Engineer: The target is a secreted protein with this sequence: MRKIAKASLVALSAGVLALTQVGSAQAAPYWNKTVKCRQKDWDGRNIPTRTGNSELGWNHFSGRHNIRTCRIVNAPLNGKPDKNDGRGGLEYWGYAFDGKHRTVQIVVKAQVTRRTQDKRYDAGKGRMIGVITAFCKGMTKCPNWMNQSTATFMP

The starting minibinder is: MNKNAKYEAKLLDYIKIKVGGKDFKVKVWQMRDRKTGKIFYLAAIADFDDPDLNKDPSKPYTYEEVIEKLRKYLLEKI

Predicted starting complex, target first:
């Protein structure tokens, strides 16, 4: 019953997957660092929303969540963080109201360090990554009325 | 220059309220109807997905009334 081949196969497969993941993390994917939106929070952080790419920033969330105005992103940021993961990940909550529709909660997640936690993205010396994503709580797309000038936002 | 927004909102405070021996973090906004100048208050509970807000501006609550509604809601939930 020499089960050597079985144990060797499992260890090799695990090792190969781990090496593949590490190798992928070495490449710095392109992302557009241009600032699309900017908001100072109540702790004095000047938080950018960068154009980004498919994984973070404006291009990550605006189409998939129907967010077409900086006002939706900036409103939650105009306050204190509601969650802090202790590794530079901050979460900010805000609300949208127009007196006609149900109030909608907005969630904004930001990384306020130079690099993302997985280190795939680097904003450069003295800069922060900024907003990773934004969405309306409990729904895939933010309602169209939130993009209108008639909406009121509450940090 | 948001001339079309019906309301202005001002975050007054992040406050902590104790209900049933537990602390809850609460945001409170002063709302102002820009056309009439009428003042009312909304609040949200940071620990719940569906905050207990006064969503009908035709029935505006005072600050104390919003806090009282919030306390009653939390007592029922816990």
């Amino acid at each position: 019953m020499r089960k050597i081949a079985k144990a060797s196969l499992v260890a090799l497969s695990a090792g190969v997957l781990a090496l593949t993941q590490v190798g992928s993390a070495q490449a710095a994917p392109y992302w557009n660092k241009t600032v699309k939106c900017r908001q100072k929070d109540w702790d004095g952080r000047n938080i950018p929303t960068r154009t980004g790419n498919s994984e973070l920033g404006w291009n990550h969330f605006s189409g998939r969540h129907n967010i077409r105005t900086c006002r939706i992103v900036n409103a939650p940021l105009n306050g204190k963080p509601d969650k802090n993961d202790g590794r530079g990940g901050l979460e900010y909550w805000g609300y949208a109201f127009d007196g006609k529709h149900r109030t909608v909660q907005i969630v904004v997640k930001a990384q306020v360090t130079r690099r993302t936690q997985d280190k795939r993205y680097d904003a450069g010396k003295g800069r922060m990554i900024g907003v990773i994503t934004a969405f309306c709580k409990g729904m895939t797309k933010c309602p169209n009325w939130m993009n209108q000038s008639t909406a009121t936002f509450m940090p | 220059m948001n001339k079309n927004a019906k309301y202005e909102a001002k975050l007054l405070d992040y406050i902590k309220i104790k209900v049933g021996g537990k602390d809850f973090k609460v945001k409170v906004w002063q709302m102002r109807d820009r056309k009439t100048g009428k003042i009312f208050y909304l609040a949200a509970i940071a620990d719940f997905d569906d905050p207990d807000l006064n969503k009908d501006p035709s029935k505006p609550y005072t600050y104390e009334e919003v806090i009282e509604k919030l306390r009653k809601y939390l007592l029922e939930k816990i």

Analyst: All structures and effects discussed here come from a structure prediction model, so real binding may differ.

Engineer: What happens with N4T and Y14W together in the binder?

Analyst: Predicted binding is about the same, so the starting sequence remains the working design. In the binder's opening loop, T4 hydrogen-bonds to target S149, as N4 does. On the first strand, Y14 lies against target W42 and K80 and bonds to the K80 backbone, whereas W14 only grazes target D82. Binder W29 also loses its packing against target P155.

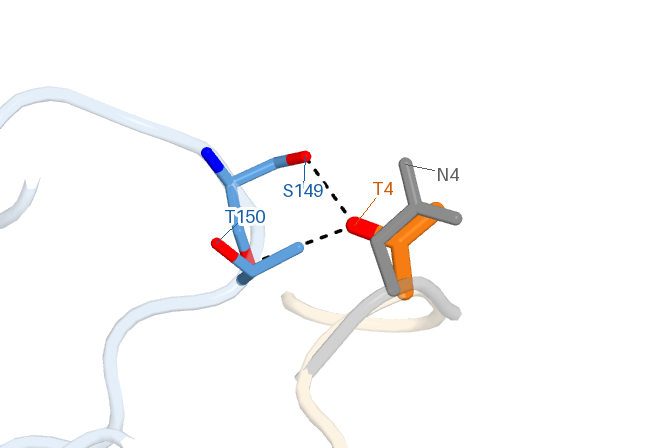
N4T is shown near target S149 and T150, with the old side chain gray, the new one orange and target residues blue. Here and below, any dashes link polar atoms that lie close in one sampled model; a bond that most other predictions lack is treated as absent in the text.

Engineer: What about W29M, on the second strand?

Analyst: That mutant is inferior by the score and is dropped. W29 rests against target Y95, M154 and P155 and hydrogen-bonds to the P155 backbone. Methionine still reaches M154 and P155, but loses Y95 and the bond, while binder Y7 and M31 also shed contacts. The site probably suits a ring that can donate a hydrogen bond.

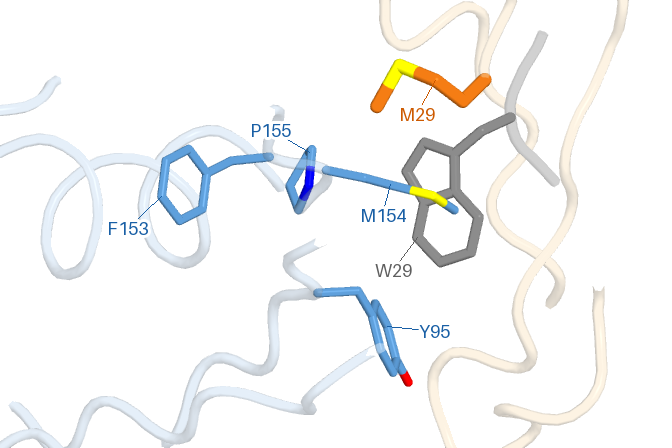
W29M is shown with target Y95, F153, M154 and P155.

Engineer: And N4D?

Analyst: The score is essentially unchanged, and N4 stays. Aspartate has much the same shape as asparagine, and it likewise touches and hydrogen-bonds to target S149.

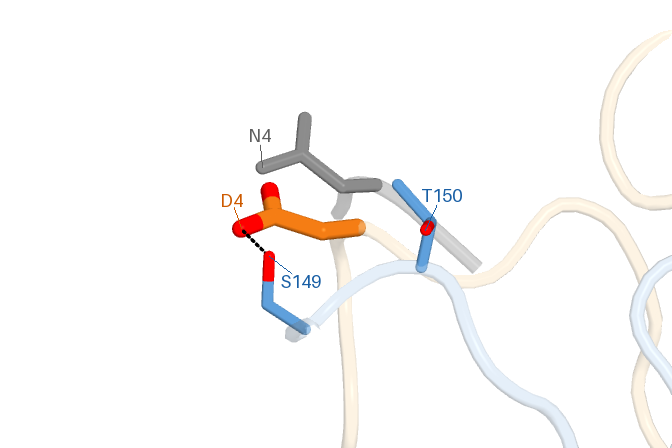
N4D appears beside target S149 and T150.

Engineer: How does A46F with F48Y fare?

Analyst: It is level by the score, so neither swap is kept. Both sit in the loop after the third strand. A46 only brushes target W93, while F46 reaches both W93 and D82. Position 48 makes no lasting contact with either ring. The added contact brings the pair no evident gain.

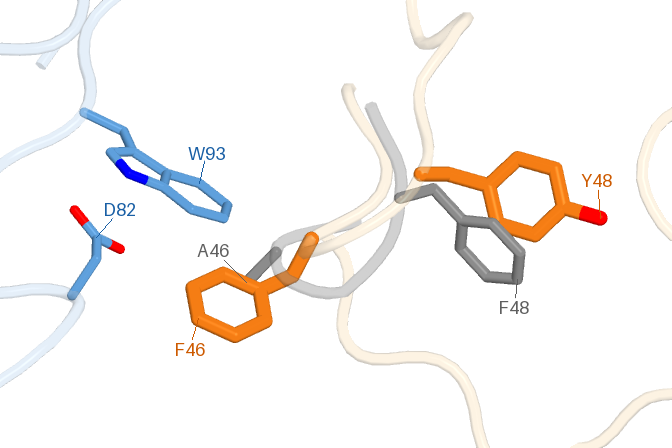
A46F and F48Y are shown with target D82 and W93.

Engineer: What does N2D do?

Analyst: It leaves predicted binding much as it is, and is set aside. N2 leans on target R71 and hydrogen-bonds to the backbone of target S149 and A151. D2 gives up those bonds for a salt bridge with R71, which may be a roughly even trade.

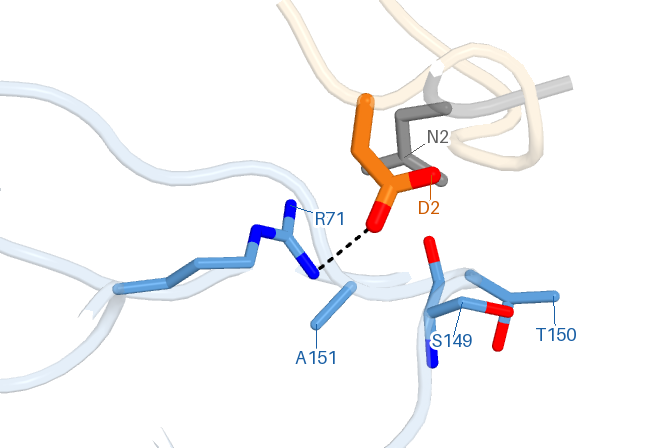
N2D is drawn with target R71, S149, T150 and A151.

Engineer: Suppose N2S is combined with W29Y?

Analyst: Predicted binding is stronger, and this mutant becomes the working design. The shorter S2 lets go of target R71 and A151, settling against S149 and still bonding to its backbone. Y29, a ring with a donor like tryptophan, retains target Y95, M154 and P155, including the backbone bond. The contacts don't explain the gain, and neither swap can be credited alone.

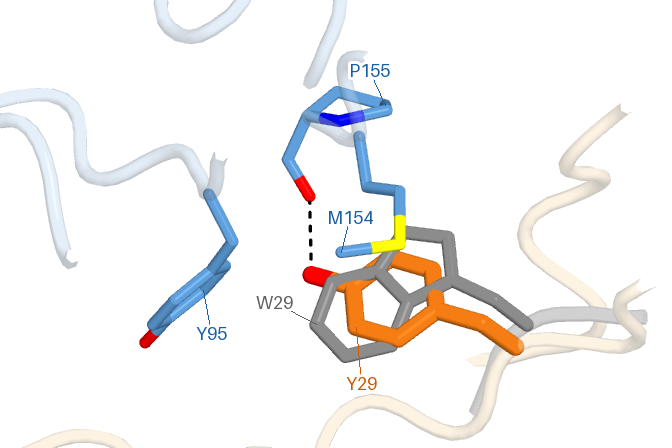
W29Y is shown with target Y95, M154 and P155.

Engineer: What about F40I and L42D, on the third strand?

Analyst: The pair is far inferior by the score, so both are discarded. I40 still meets target F97, as F40 does. L42 nestles against target F97 and M154, but D42 leaves both and hydrogen-bonds to target T103. A charge beside that greasy patch is plausibly costly, though losing the ring at 40 may contribute.

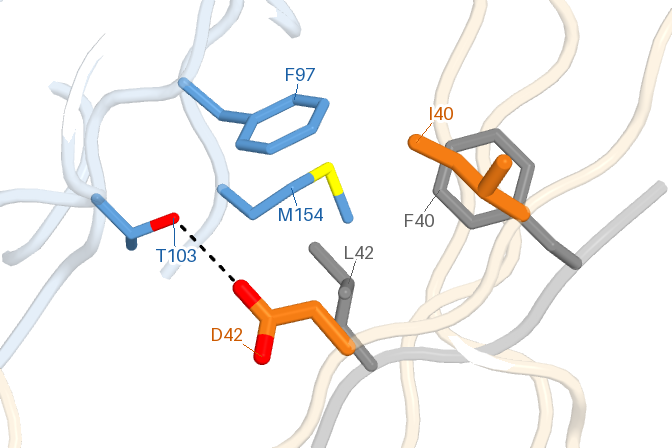
L42D and F40I appear with target F97, T103 and M154.

Engineer: And L42E by itself?

Analyst: Predicted binding weakens, so L42 stays. Glutamate loses target F97 and M154 and finds no steady partner. Binder L11 also slips from target P155, and binder Y14 from target W42 and the K80 backbone. Both acidic swaps abandon the same patch, suggesting that it needs a nonpolar neighbour.

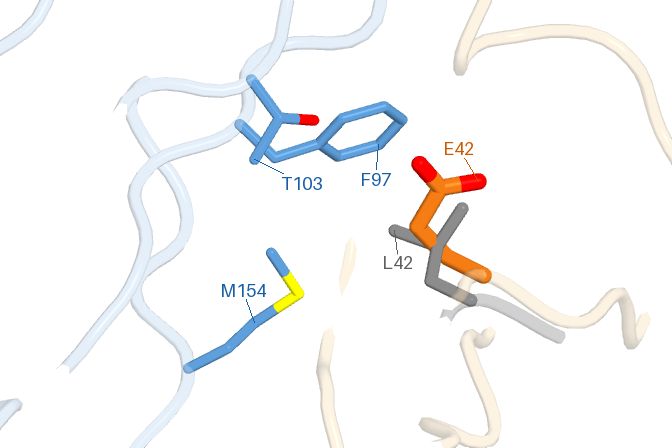
L42E is shown with target F97, T103 and M154.

Engineer: How about F40M?

Analyst: By the score it is inferior, and F40 is retained. Both side chains touch target F97, so the contacts alone don't explain the drop. A rigid aromatic ring may fit against F97 better than an aliphatic chain, which would also agree with the mutant carrying I40.

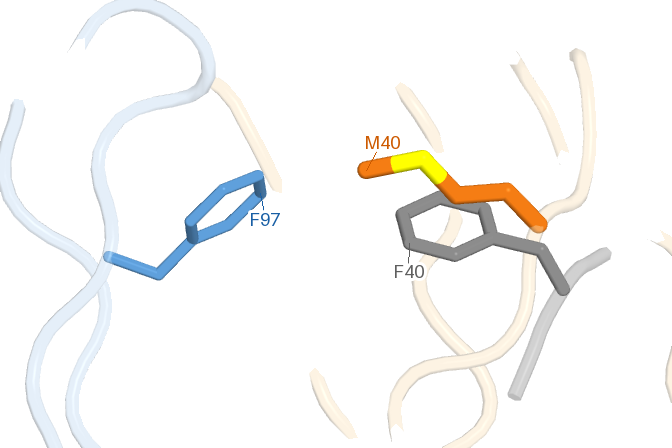
F40M is drawn beside target F97.

Engineer: What comes of F48L?

Analyst: There is no clear change in predicted binding, and the swap is left out. In the working design, F48 just skims target W93, and leucine has no stable contact. This loop position seems to contribute little.

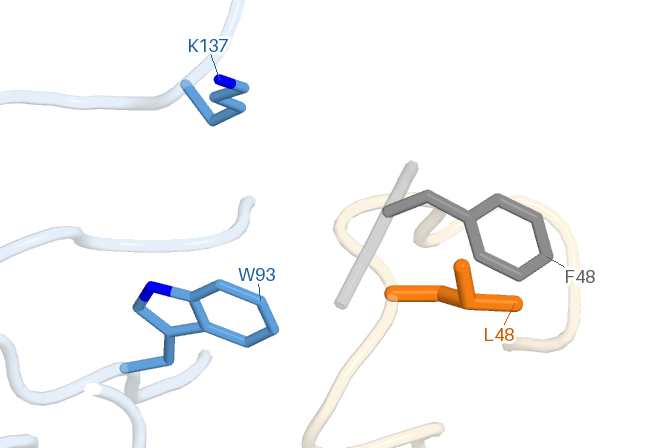
F48L is shown with target W93 and K137.

Engineer: And D50P, in the same loop?

Analyst: It ties by the score, so D50 stays. Aspartate lightly touches target Q105, while proline rests against target Y95. Proline often pairs well with aromatic rings, but no benefit shows here.

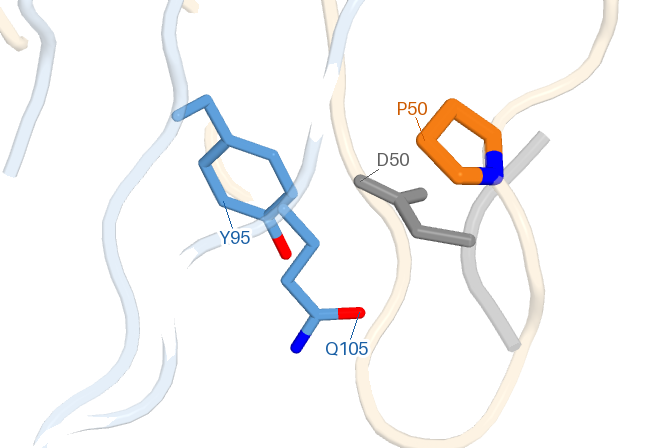
D50P appears with target Y95 and Q105.

Engineer: What does L11F do on the first strand?

Analyst: This mutant is superior by the score and takes over as the working design. L11 touches target W42 and P155, whereas F11 touches only W42. Binder Y14 also loses target W42 and its bond to the K80 backbone, and binder S2 no longer nestles against target S149. Since contacts are lost overall, the gain may come from a better fit between the two aromatic rings.

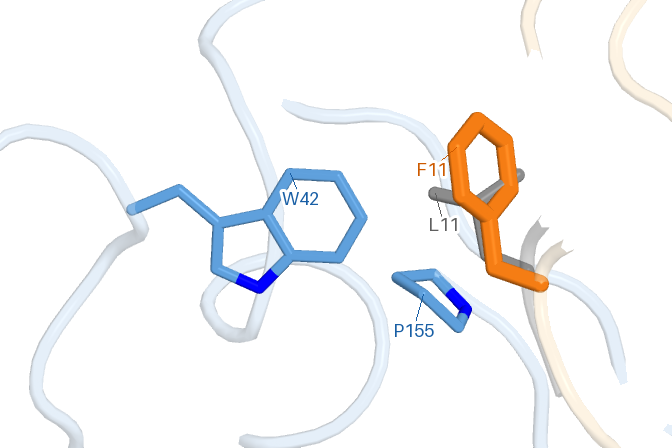
L11F is shown with target W42 and P155.

Engineer: How does Y7F compare?

Analyst: Predicted binding holds steady, and Y7 is kept. On the first strand, either ring lies against target F97, D98, G99 and T152. The hydrogen bond to T152 comes from the binder's backbone, so it survives. The hydroxyl appears dispensable.

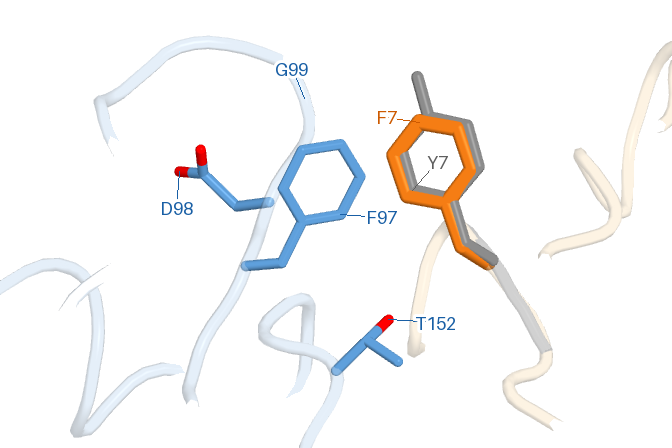
Y7F is drawn with target F97, D98, G99 and T152.

Engineer: What about K27V with Y29W?

Analyst: Together they give weaker predicted binding and are not adopted. On the second strand, V27 touches target Y95 but lacks lysine's salt bridge to target D82 and its bond to the W93 backbone. In this working design, Y29 touches target M154 and bonds to the P155 backbone; W29 touches Y95 and M154 without that bond. Binder L42 also loses M154, while binder S2 and D47 gain target R71 and W93, respectively. The lost polar links may be responsible, but the blame can't be divided between the swaps.

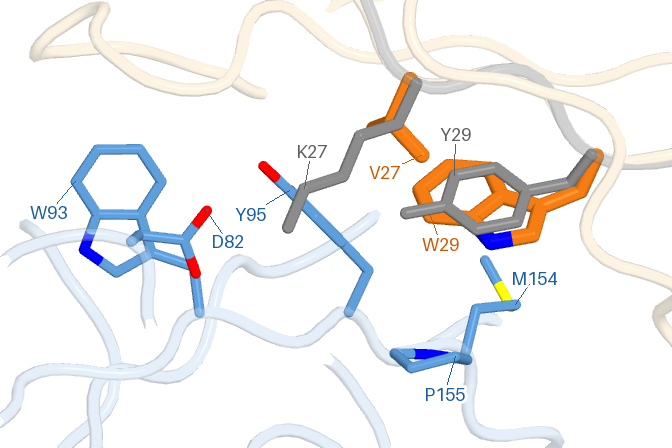
Y29W and K27V are shown with target D82, W93, Y95, M154 and P155.

Engineer: And P51L?

Analyst: The score hardly moves, so proline remains. P51, in a loop, rests against target Q105, and leucine makes no persistent contact. That contact apparently matters little.

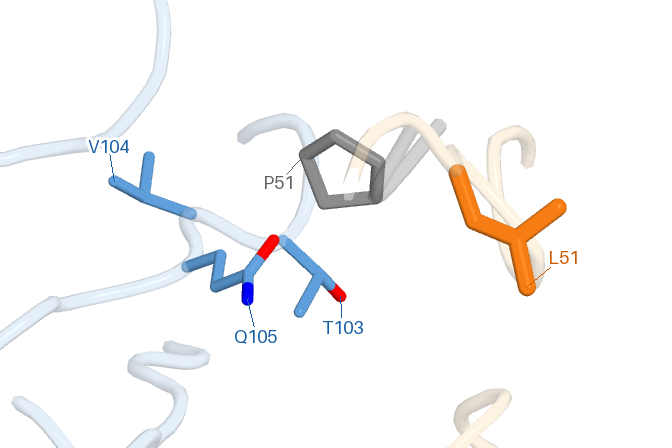
P51L appears with target T103, V104 and Q105.

Engineer: What happens with D47L?

Analyst: Predicted binding is much weaker, and the swap is dropped. D47 only grazes target W93, and L47 has no steady contact. Binder K6 and K27 even gain hydrogen bonds to the backbone of target T150 and P155, respectively. These contacts don't account for the fall. Aspartate might help shape the binder's own loop, but that is conjecture.

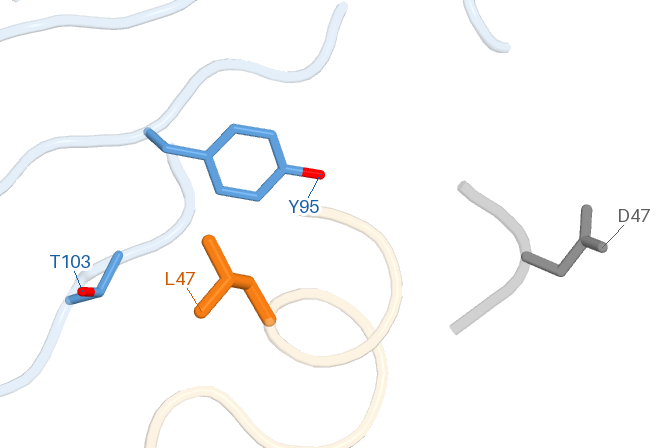
D47L is shown with target Y95 and T103, with the old binder laid onto the new pose.

Engineer: How about P60R?

Analyst: It comes out superior by the score and becomes the working design. P60, in a loop, has no regular contact, and R60 only brushes target F97 and G99. Elsewhere, binder N54 now lies against target T103 and forms a backbone-to-backbone hydrogen bond with it, and binder S2 settles against target S149 again. Removing the rigid proline may let the loop fit more closely.

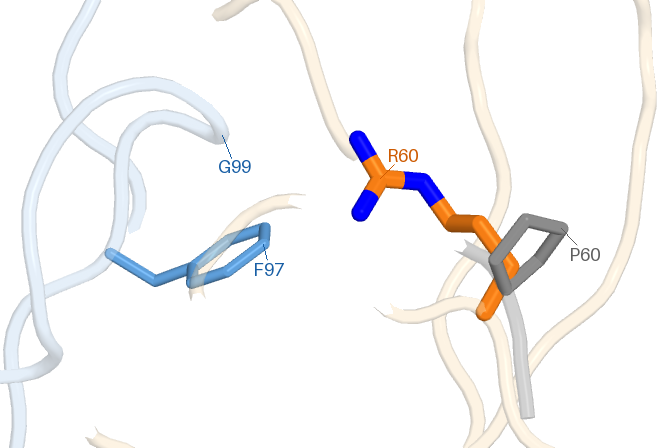
P60R is drawn with target F97 and G99.

Engineer: And N4D together with P51G?

Analyst: Predicted binding is about equal, so neither is carried forward. D4 keeps the same links to target S149, and position 51 skims target R102 as either proline or glycine. Binder L53 gains target Y95 and T103, while binder N54 loses its packing against T103 and binder P57 loses target G99. These shifts may cancel out.

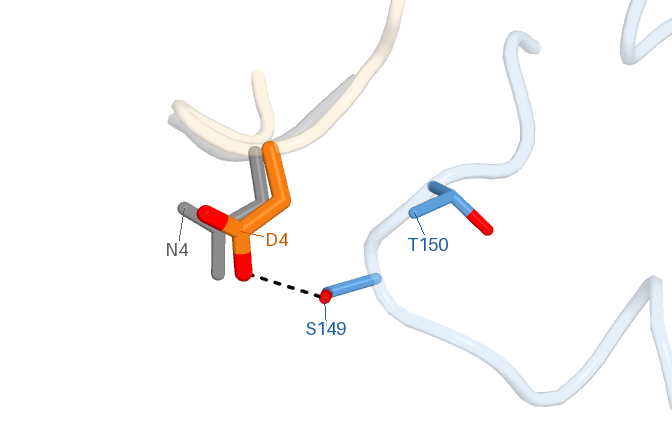
N4D is shown beside target S149 and T150.

Engineer: Which design is best overall?

Analyst: The one carrying N2S, L11F, W29Y and P60R. Its predicted binding is far stronger than the starting design's, and its modelled interface is confident. Its sequence is: MSKNAKYEAKFLDYIKIKVGGKDFKVKVYQMRDRKTGKIFYLAAIADFDDPDLNKDPSKRYTYEEVIEKLRKYLLEKI

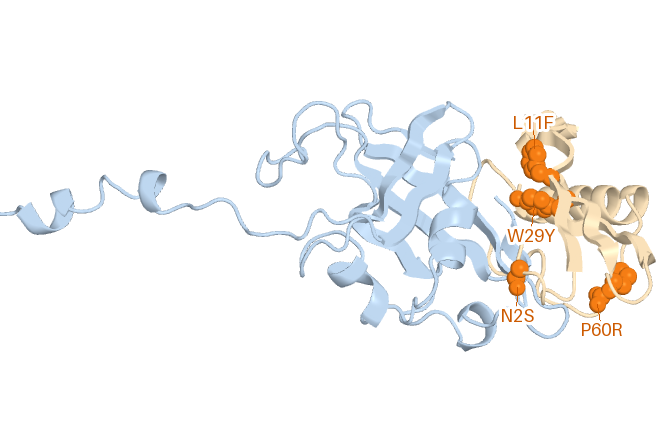
The whole final complex is shown with the target pale blue, the binder pale orange and side chains that differ from the start as orange spheres.

Engineer: So what does this target want from a binder?

Analyst: The predictions favor a nonpolar face over target F97 and M154, supplied by binder Y7, A9, M31, F40 and L42, with A44 against target Y95. They favor aromatic rings at several binder positions: tyrosine or phenylalanine at 7, phenylalanine at 40, phenylalanine at 11 against target W42, and a hydrogen-bonding ring at 29 by target M154 and P155.

Around that face, the best model has small polar residues at binder 2 and 4 bonding to target S149, and backbone bonds from binder A5 to target S149 and binder N54 to target T103. Binder K27, D49 and D52 form salt bridges with target D82, K137 and R102, respectively. Arginine is favored over proline at 60, while 48, 50 and 51 tolerate the swaps tried.

The predictions argue against acids at 42, methionine at 29 or 40, the K27V and Y29W pair, and leucine in place of D47, even though that aspartate hardly meets the target.